# Nanobody design against kinesin light chain

The target is kinesin light chain from Dikarya, possibly a single domain of it.

Target sequence: MANLASTLWQQGKLDEAEELETQVLEARKRVLGPEHPSTLTSMANLASTLWQQGKLDEAEELETQHG

Starting nanobody sequence: DVQLVESGGGLVQAGGSLRVSCAASGRTSYTSAMGWFRQAPGKEREFVAAIILIGDVTYYADSVKGRFTISRDSAKNTVYLQMNSLKPEDTAVYYCAAADTIYADAYYDPSIYDYWGQGTQVTVSS

The two are predicted to dock like this:
């Protein structure tokens, strides 16, 4: 899992990284809950990808939900 | 690109305290995690502490738990490591690191960090 997202970043495939990270985040929210450290880590990964894509408002929204 | 600059290192007596800082510049909010590693002469770089961008979730190496505190000032894109009850064994160069993404909770592994500072020397005398 970690190797795939990192590989997508290295290849510039940020839309695919965002999709993967969104799926992981949703699964972790369901299984572990929204405040679990692993769920929060997944949210941070998605925020990082959104920032890299230039989707700054979406990234800030994730940060402010828990910041 | 993200650039990391550490500061605050120095010489301190055993039992004392020291605070090191890491200022991030460039794309300052896009990294998923920031952390501290340290390297003593002749030893491998080892994990000290990490903080996650969302929720300020923190992790610590067992050797520093209860003595060190990692924190973040998001307004200044700065991460701090407050080091209390210092021991001679804490003597090392302390490196700040940042990662674009982290999966499988691999925060302790230096190979997953994309950006590194130049390091700041912390020396604890007995």
């Amino acid at each position: 899992m970690a190797n795939l997202a990192s590989t997508l970043w290295q290849q510039g495939k940020l839309d695919e990284a965002e999709e993967l990270e969104t799926q992981v985040l949703e699964a972790r929210k369901r299984v572990l809950g929204p405040e679990h450290p692993s769920t929060l880590t997944s949210m941070a990964n998605l925020a990082s990808t959104l920032w890299q894509q230039g989707k700054l408002d979406e990234a800030e929204e994730l940060e402010t939900q828990h910041g | 690109d993200v650039q990391l600059v550490e500061s605050g290192g120095g010489l301190v007596q055993a039992g004392g305290s020291l605070r090191v800082s890491c200022a991030a510049s460039g794309r300052t909010s896009y990294t998923s995690a920031m952390g501290w590693f340290r390297q003593a002469p002749g030893k491998e770089r080892e994990f000290v502490a990490a903080i996650i961008l969302i929720g300020d979730v923190t992790y610590y190496a067992d050797s520093v738990k209860g003595r060190f505190t990692i924190s973040r000032d998001s307004a200044k894109n700065t991460v701090y490591l407050q080091m209390n009850s210092l021991k001679p064994e804490d003597t090392a160069v302390y490196y700040c690191a940042a990662a674009d993404t982290i999966y499988a909770d691999a925060y302790y592994d230096p190979s997953i960090y994309d950006y590194w500072g130049q390091g700041t020397q912390v020396t604890v005398s007995s």

All structures and binding changes described here come from computer predictions, with no laboratory measurement.

## The CDR1 and CDR2 loops

Q: The starting nanobody, numbered sequentially like the target, is the first baseline and has no reliable pose from which to read contacts. What do Tyr30→Asn in CDR1 and Leu53→Pro in CDR2 do?

A: Predicted affinity decreases. The pose remains uncertain, so contacts offer no explanation, and neither mutation is kept.

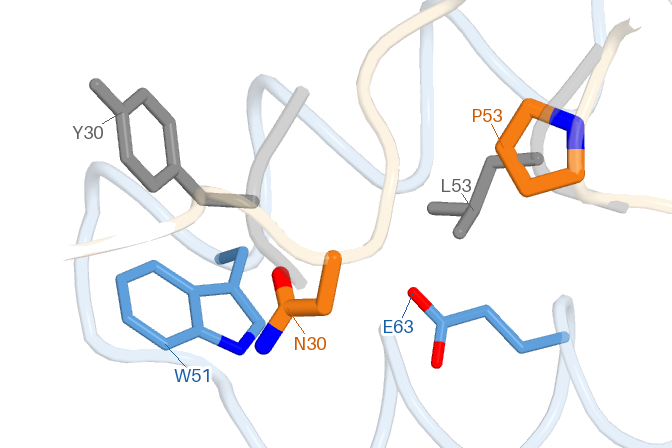
Tyr30→Asn and Leu53→Pro near target Trp51 and Glu63, with the old binder laid onto the new pose; old side chains are gray, new ones orange and target residues blue. Each close-up shows one of several predicted models, with close polar atoms joined by dashes; only those that persist from model to model count as bonds in the text.

## The CDR3 loop and its neighbors

Q: Design 2 makes Ala104→Asp in CDR3, where the alanine's contacts are likewise unknown. How does an added negative charge fare?

A: Predicted affinity increases, and this design becomes the baseline. Asp104 makes no consistent contact with the target in this model, so the gain has no clear structural explanation.

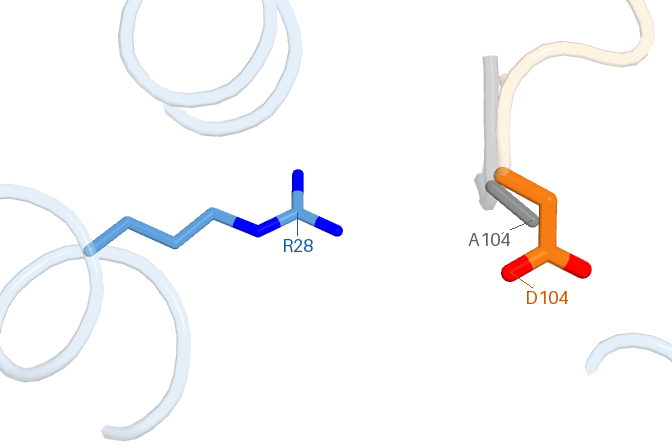
Ala104→Asp, shown with target Arg28.

Q: Binder Ile102 rests against target Thr41, and its backbone hydrogen-bonds to target Asn45. What follows from Ile102→Thr in design 3?

A: Predicted affinity is essentially unchanged, so the baseline stands. Thr102 keeps the backbone bond but loses the packing. Binder Tyr30 and Asp104 gain hydrogen bonds to target Ser48 and Ser38, respectively, while binder Tyr103 leaves target Ala5. The backbone at 102 may matter more than its side chain.

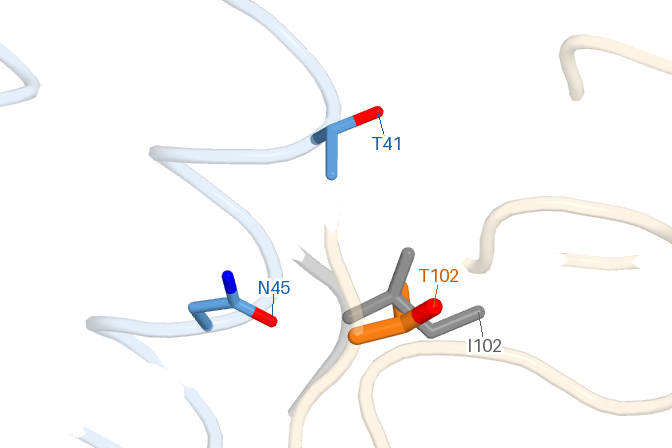
Ile102→Thr beside target Thr41 and Asn45.

Q: In CDR2, Ile52 grazes target Leu40, Thr41 and Ala44, while Gly55 grazes target Leu40 and His66. How does design 4 fare with Ile52→Val and Gly55→Ala?

A: Predicted affinity decreases sharply, and both mutations are dropped. No reliable pose remains. Glycine may permit a loop shape that other residues resist, but the shorter side chain at 52 could also be responsible.

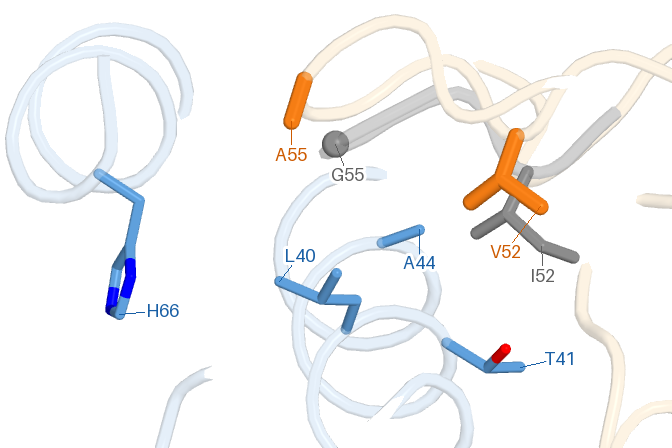
Ile52→Val and Gly55→Ala with target Leu40, Thr41, Ala44 and His66.

Q: Binder Tyr103 contacts target Asn3, Ala5, Glu21 and Asn45, hydrogen-bonding to Glu21. What does Tyr103→His do in design 5?

A: Predicted affinity holds about level, and tyrosine stays. His103 lies against target Ala2 and hydrogen-bonds to target Asn3, while binder Asp104 gains a bond to target Ser38. A different flat ring seems acceptable, even without the bond to Glu21.

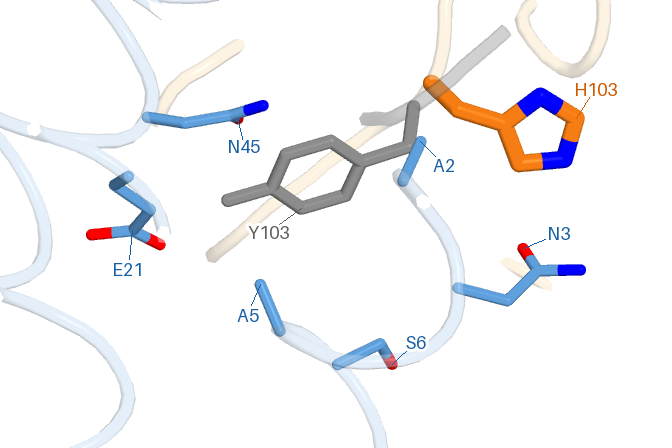
Tyr103→His among target Ala2, Asn3, Ala5, Glu21 and Asn45.

Q: Design 6 combines Ser29→Glu and Thr101→Asp. Binder Ser29 brushes target Glu63, and binder Thr101 packs against target Trp9 and Asn45. What happens?

A: There is a large decrease in predicted affinity, and the pair is discarded. The binder can no longer be placed with confidence. Glu29 might repel target Glu63, and a charge at 101 might sit poorly against the tryptophan, but the effects cannot be separated.

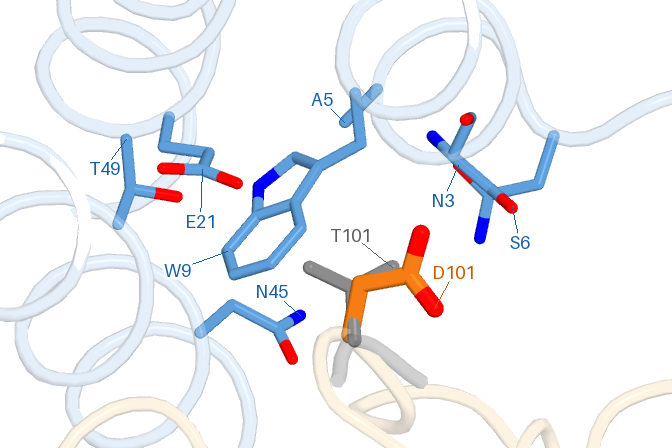
Thr101→Asp laid onto the baseline's pose, near target Ser6, Trp9 and Asn45.

Q: Design 7 makes Thr101→Ile and Ile102→Ala. The threonine touches target Trp9 and Asn45, while the old isoleucine touches target Thr41 and bonds through its backbone to Asn45. What is the result?

A: Predicted affinity increases, making this the baseline, with Asp104 carried along. Ile101 keeps the threonine's partners and adds target Ala2 and Ser6, while Ala102 preserves the backbone bond. Binder Asp104 now packs against target Ser38 and Thr41 and hydrogen-bonds to Ser38, though binder Tyr103 loses target Ala5. Better hydrophobic packing at 101 and extra room at 102 are both plausible contributors.

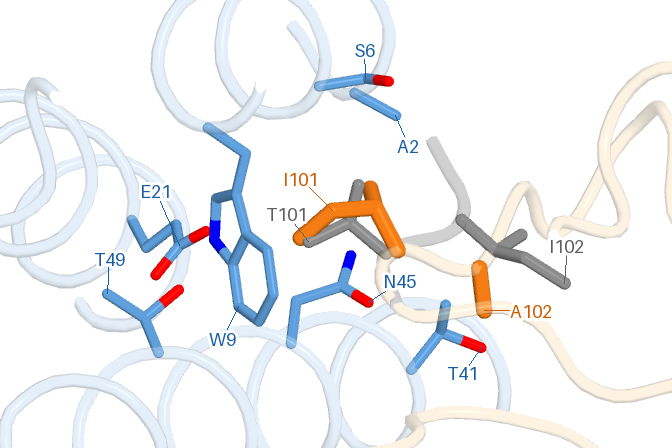
Thr101→Ile and Ile102→Ala with target Ala2, Ser6, Trp9, Thr41 and Asn45.

## Contacts across the target's helices

Q: Binder Tyr30 leans on target Trp51 and makes a backbone hydrogen bond to target Ser48. Binder Ile54 sits against target Met43, Ala44, Leu62, Glu63 and His66. What do Tyr30→Gln and Ile54→Phe do in design 8?

A: Predicted affinity decreases steeply, and neither is retained. Gln30 still touches Trp51 but lacks the bond to Ser48, while Phe54 adds target Leu40 to its contacts. Losing the ring at 30 or crowding the site at 54 could account for the decline.

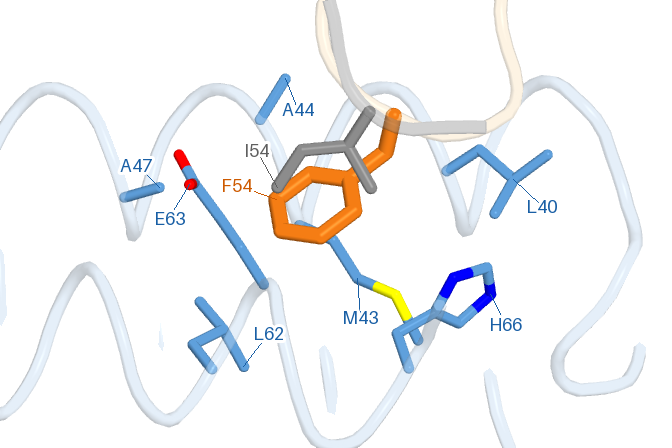
Ile54→Phe among target Leu40, Met43, Ala44, Leu62, Glu63 and His66.

Q: In the current baseline, Tyr103 packs against target Ala2 and Asn3 and hydrogen-bonds to Asn3. How does Tyr103→Ile fare in design 9?

A: The mutation brings a large decrease in predicted affinity and is set aside. Ile103 makes only glancing contact with those residues, and binder Asp104 loses its packing against target Ser38. A branched aliphatic side chain probably covers this surface less well than a flat ring.

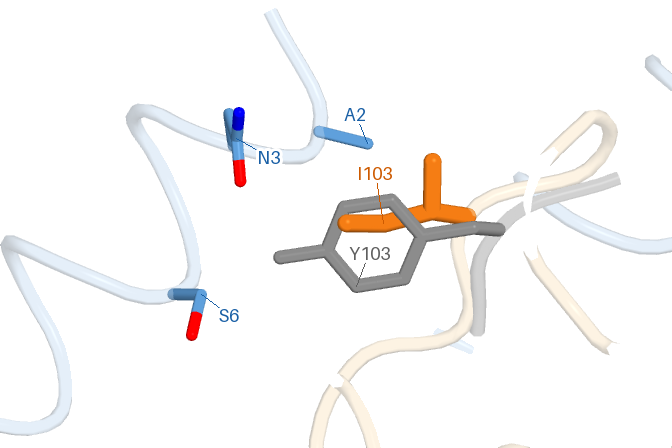
Tyr103→Ile near target Ala2, Asn3 and Ser6.

Q: Binder Gly55 only skims target Leu40 and His66. What does a large ring do here, with Gly55→Tyr in design 10?

A: Predicted affinity decreases, so glycine remains. Tyr55 contacts target Leu40, Met43, Ala44 and His66 and hydrogen-bonds to the backbone of target Leu62. However, binder Ile54 loses Met43 and Ala44, and binder Ser32 loses its bond to the backbone of target Asn45. The new contacts seem to come at the expense of existing ones, perhaps by reshaping the loop.

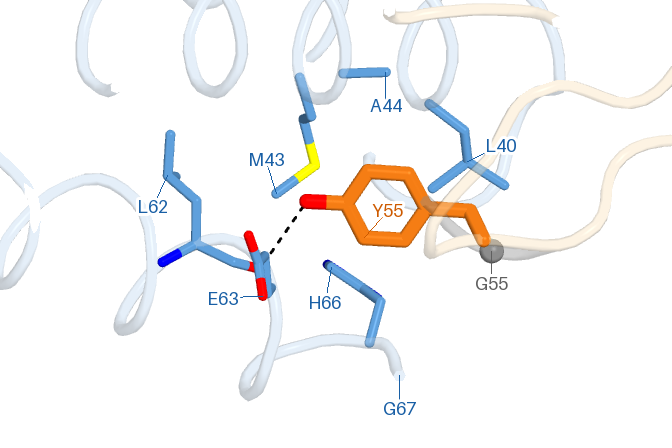
Gly55→Tyr with target Leu40, Met43, Ala44, Leu62 and His66.

Q: Binder Asp100 lies against target Trp9 and makes a backbone hydrogen bond to target Ser48. Binder Asp104 now forms a salt bridge with target Arg28, besides its contacts with Ser38 and Thr41. What follows from Asp100→Glu and Asp104→Ala in design 11?

A: Predicted affinity decreases greatly, and both aspartates stay. The variant has no dependable pose. Alanine cannot form the salt bridge, and its return undoes the gain-producing mutation of design 2, although the longer side chain at 100 may also contribute.

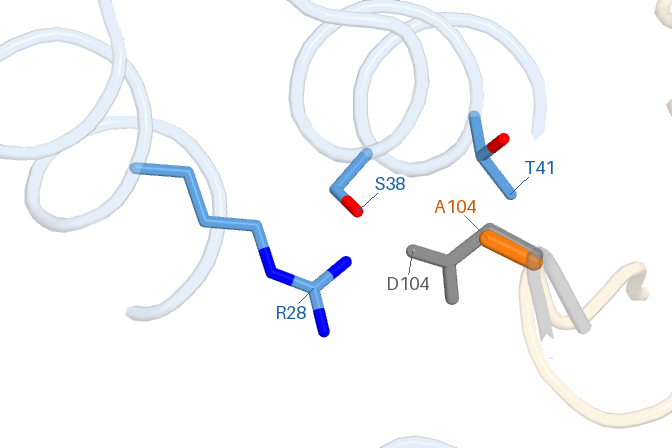
Asp104→Ala beside target Arg28, Ser38 and Thr41.

Q: In CDR1, Ser32 nestles against target Ala44 and Asn45, hydrogen-bonding to both backbones and to the Asn45 side chain. What does Ser32→Val do in design 12?

A: This single mutation sharply decreases predicted affinity and is rejected. The model finds no convincing pose. Valine lacks the hydroxyl and adds bulk, which probably suits this close, polar contact poorly.

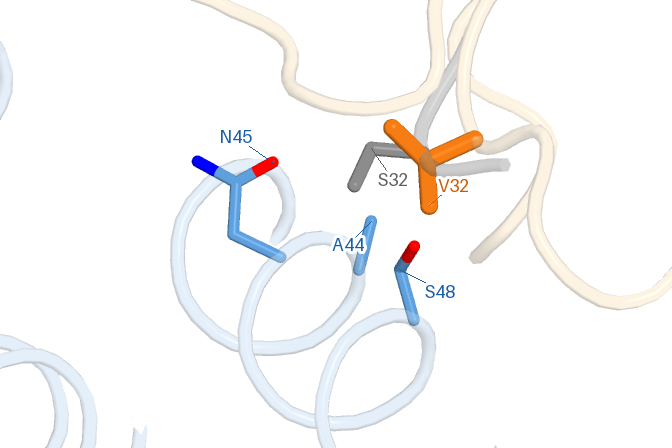
Ser32→Val near target Ala44, Asn45 and Ser48.

Q: Design 13 makes Ile54→Trp alone, where the isoleucine meets target Met43, Ala44, Leu62, Glu63 and His66. How does it compare with the baseline?

A: Predicted affinity decreases, and isoleucine is kept. Trp54 retains all those partners and adds target Leu40 and Ala47, so lost contacts do not explain the result. Together with design 8, it suggests that a bulky ring fits this patch less comfortably than isoleucine.

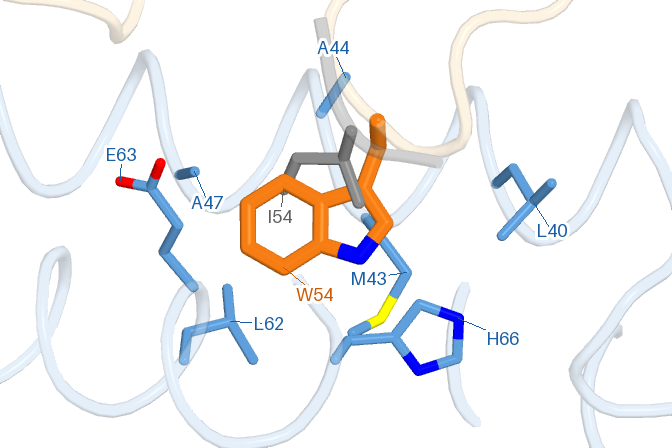
Ile54→Trp among target Leu40, Met43, Ala44, Ala47, Leu62, Glu63 and His66.

## The CDR3 and CDR1 contact patches

Q: Binder Tyr103 touches target Ala2 and Asn3, and binder Asp104 engages target Arg28, Ser38 and Thr41. What happens with Tyr103→Val and Asp104→Glu in design 14?

A: A decrease in predicted affinity leaves the baseline in place. Val103 touches only Asn3, without a hydrogen bond. Glu104 preserves the salt bridge and the Ser38 contacts but loses Thr41. The missing ring is a plausible cause, given design 9, though glutamate is not tested alone.

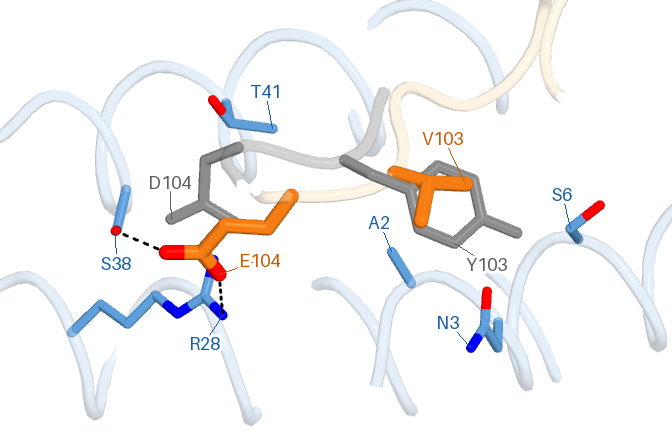
Tyr103→Val and Asp104→Glu with target Ala2, Asn3, Arg28, Ser38 and Thr41.

Q: Design 15 changes the same binder residues, with the same starting contacts, through Tyr103→Phe and Asp104→Phe. How does it fare?

A: Predicted affinity decreases substantially, and the pair is not adopted. Phe103 contacts target Ala2, Asn3 and Ser6. Phe104 meets target Pro37 and Ser38 but forms no salt bridge. Binder Ser32 also loses its bond to target Ala44, and binder Val57 leaves Pro37. Loss of the charge at 104 is the likelier cause, since 103 keeps a ring.

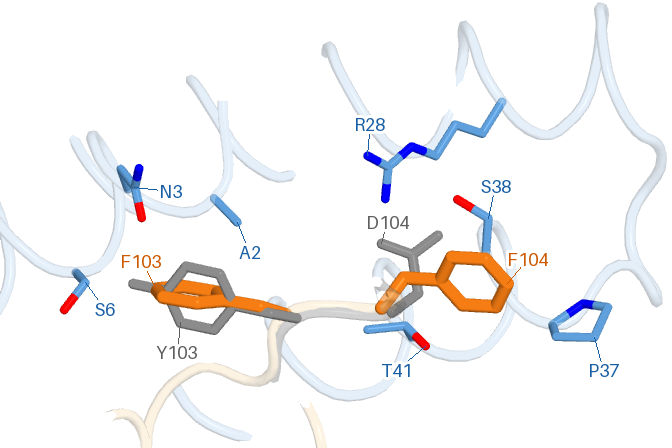
Tyr103→Phe and Asp104→Phe with target Asn3, Ser6, Arg28, Pro37 and Ser38.

Q: Binder Ser29 lightly touches target Trp51 and Glu63, while binder Ser32 hydrogen-bonds to target Ala44 and Asn45. What do Ser29→Leu and Ser32→Ile do in design 16?

A: The decrease in predicted affinity is large, and both serines stay. No trustworthy pose emerges. As with valine, a branched hydrophobic residue at 32 could be enough to explain this, so Leu29's effect is unknown.

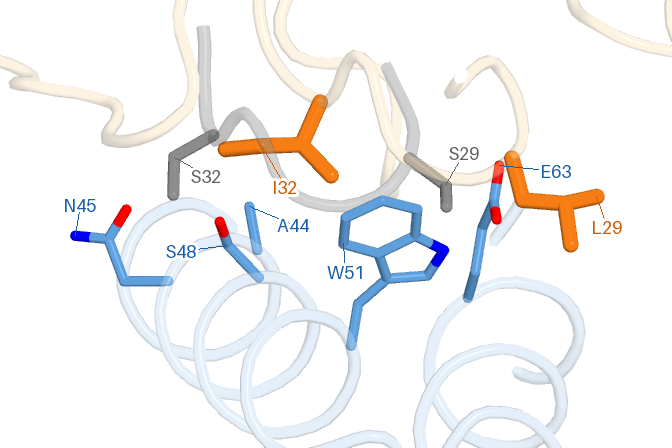
Ser29→Leu and Ser32→Ile with target Ala44, Asn45, Trp51 and Glu63.

Q: Design 17 pairs Tyr30→His with Tyr103→Phe. Binder Tyr30 touches target Trp51 and bonds through its backbone to target Ser48, while binder Tyr103 touches target Ala2 and bonds to target Asn3. What is the outcome?

A: Predicted affinity increases greatly, and this design becomes the baseline. His30 packs against Trp51 and hydrogen-bonds to it, in place of the Ser48 bond. Phe103 lies against target Asn3 and Ser6. Binder Arg27 gains contact with target Gln52, while binder Ser32 loses its bond to target Ala44. Histidine's polar ring may suit Trp51, and 103 seems not to need a hydroxyl, but neither mutation can be credited alone.

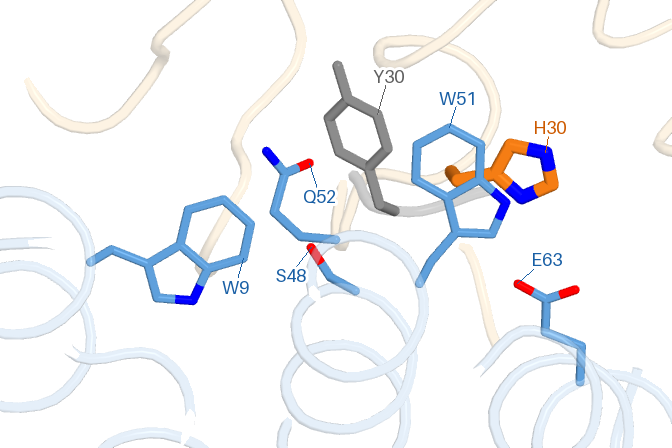
Tyr30→His near target Ser48, Trp51 and Gln52.

Q: Binder Ile101 now contacts target Ala5, Ser6, Trp9 and Asn45, and binder Phe103 contacts target Asn3 and Ser6. What follows from Ile101→Ser and Phe103→Gln in design 18?

A: Predicted affinity decreases sharply, so the baseline is retained. The pose becomes unreliable. Removing both a hydrophobic side chain and a ring probably weakens CDR3 packing, though their shares are unknown.

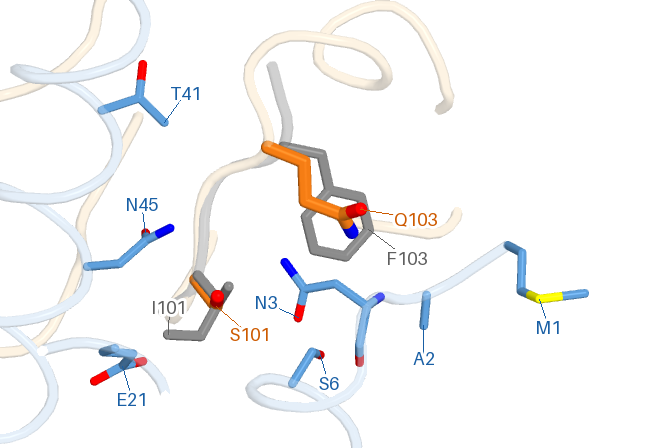
Ile101→Ser and Phe103→Gln with target Asn3, Ser6 and Asn45.

## The whole interface

Design 17 is the best overall, carrying Tyr30→His, Thr101→Ile, Ile102→Ala, Tyr103→Phe and Ala104→Asp. Its predicted affinity is far above that of the starting nanobody, and its interface is modelled with moderate confidence.

Final sequence: DVQLVESGGGLVQAGGSLRVSCAASGRTSHTSAMGWFRQAPGKEREFVAAIILIGDVTYYADSVKGRFTISRDSAKNTVYLQMNSLKPEDTAVYYCAAADIAFDDAYYDPSIYDYWGQGTQVTVSS

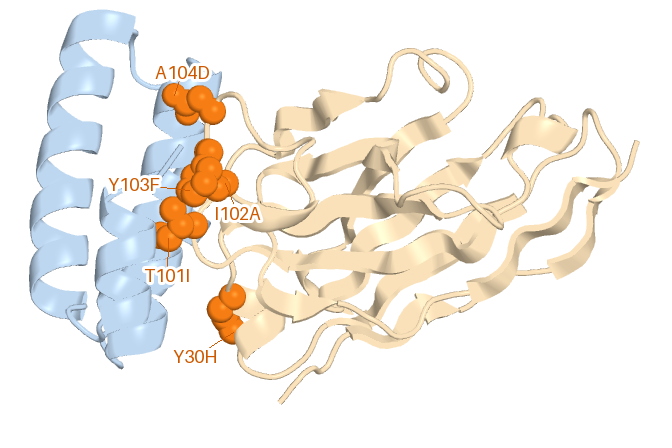
The final complex, with the target pale blue, the binder pale orange and the side chains that differ from the start as orange spheres.

In CDR3, the predictions favor hydrophobic Ile101 against target Trp9, a flat ring at 103 near target Asn3 and Ser6, and Asp104 opposite target Arg28. Position 102 bonds to target Asn45 through its backbone and can be small. Asp100 also contacts target Trp9 and Ser48.

In CDR1, they favor small, polar Ser32 against target Ala44 and Asn45, and His30 against target Trp51, the latter tested only alongside Phe103. Arg27, never mutated, engages target Trp9, Ser48, Trp51 and Gln52. In CDR2, they favor Ile54 on the patch around target Met43 and Leu62, followed by Gly55, with Val57 resting on target Pro37 and Leu40.

The predictions argue against branched hydrophobic residues at 32 or 103, bulky rings at 54 or 55, and loss of the negative charge at 104. Aspartate and serine at 101 also fare poorly, though each is tested only with a second mutation.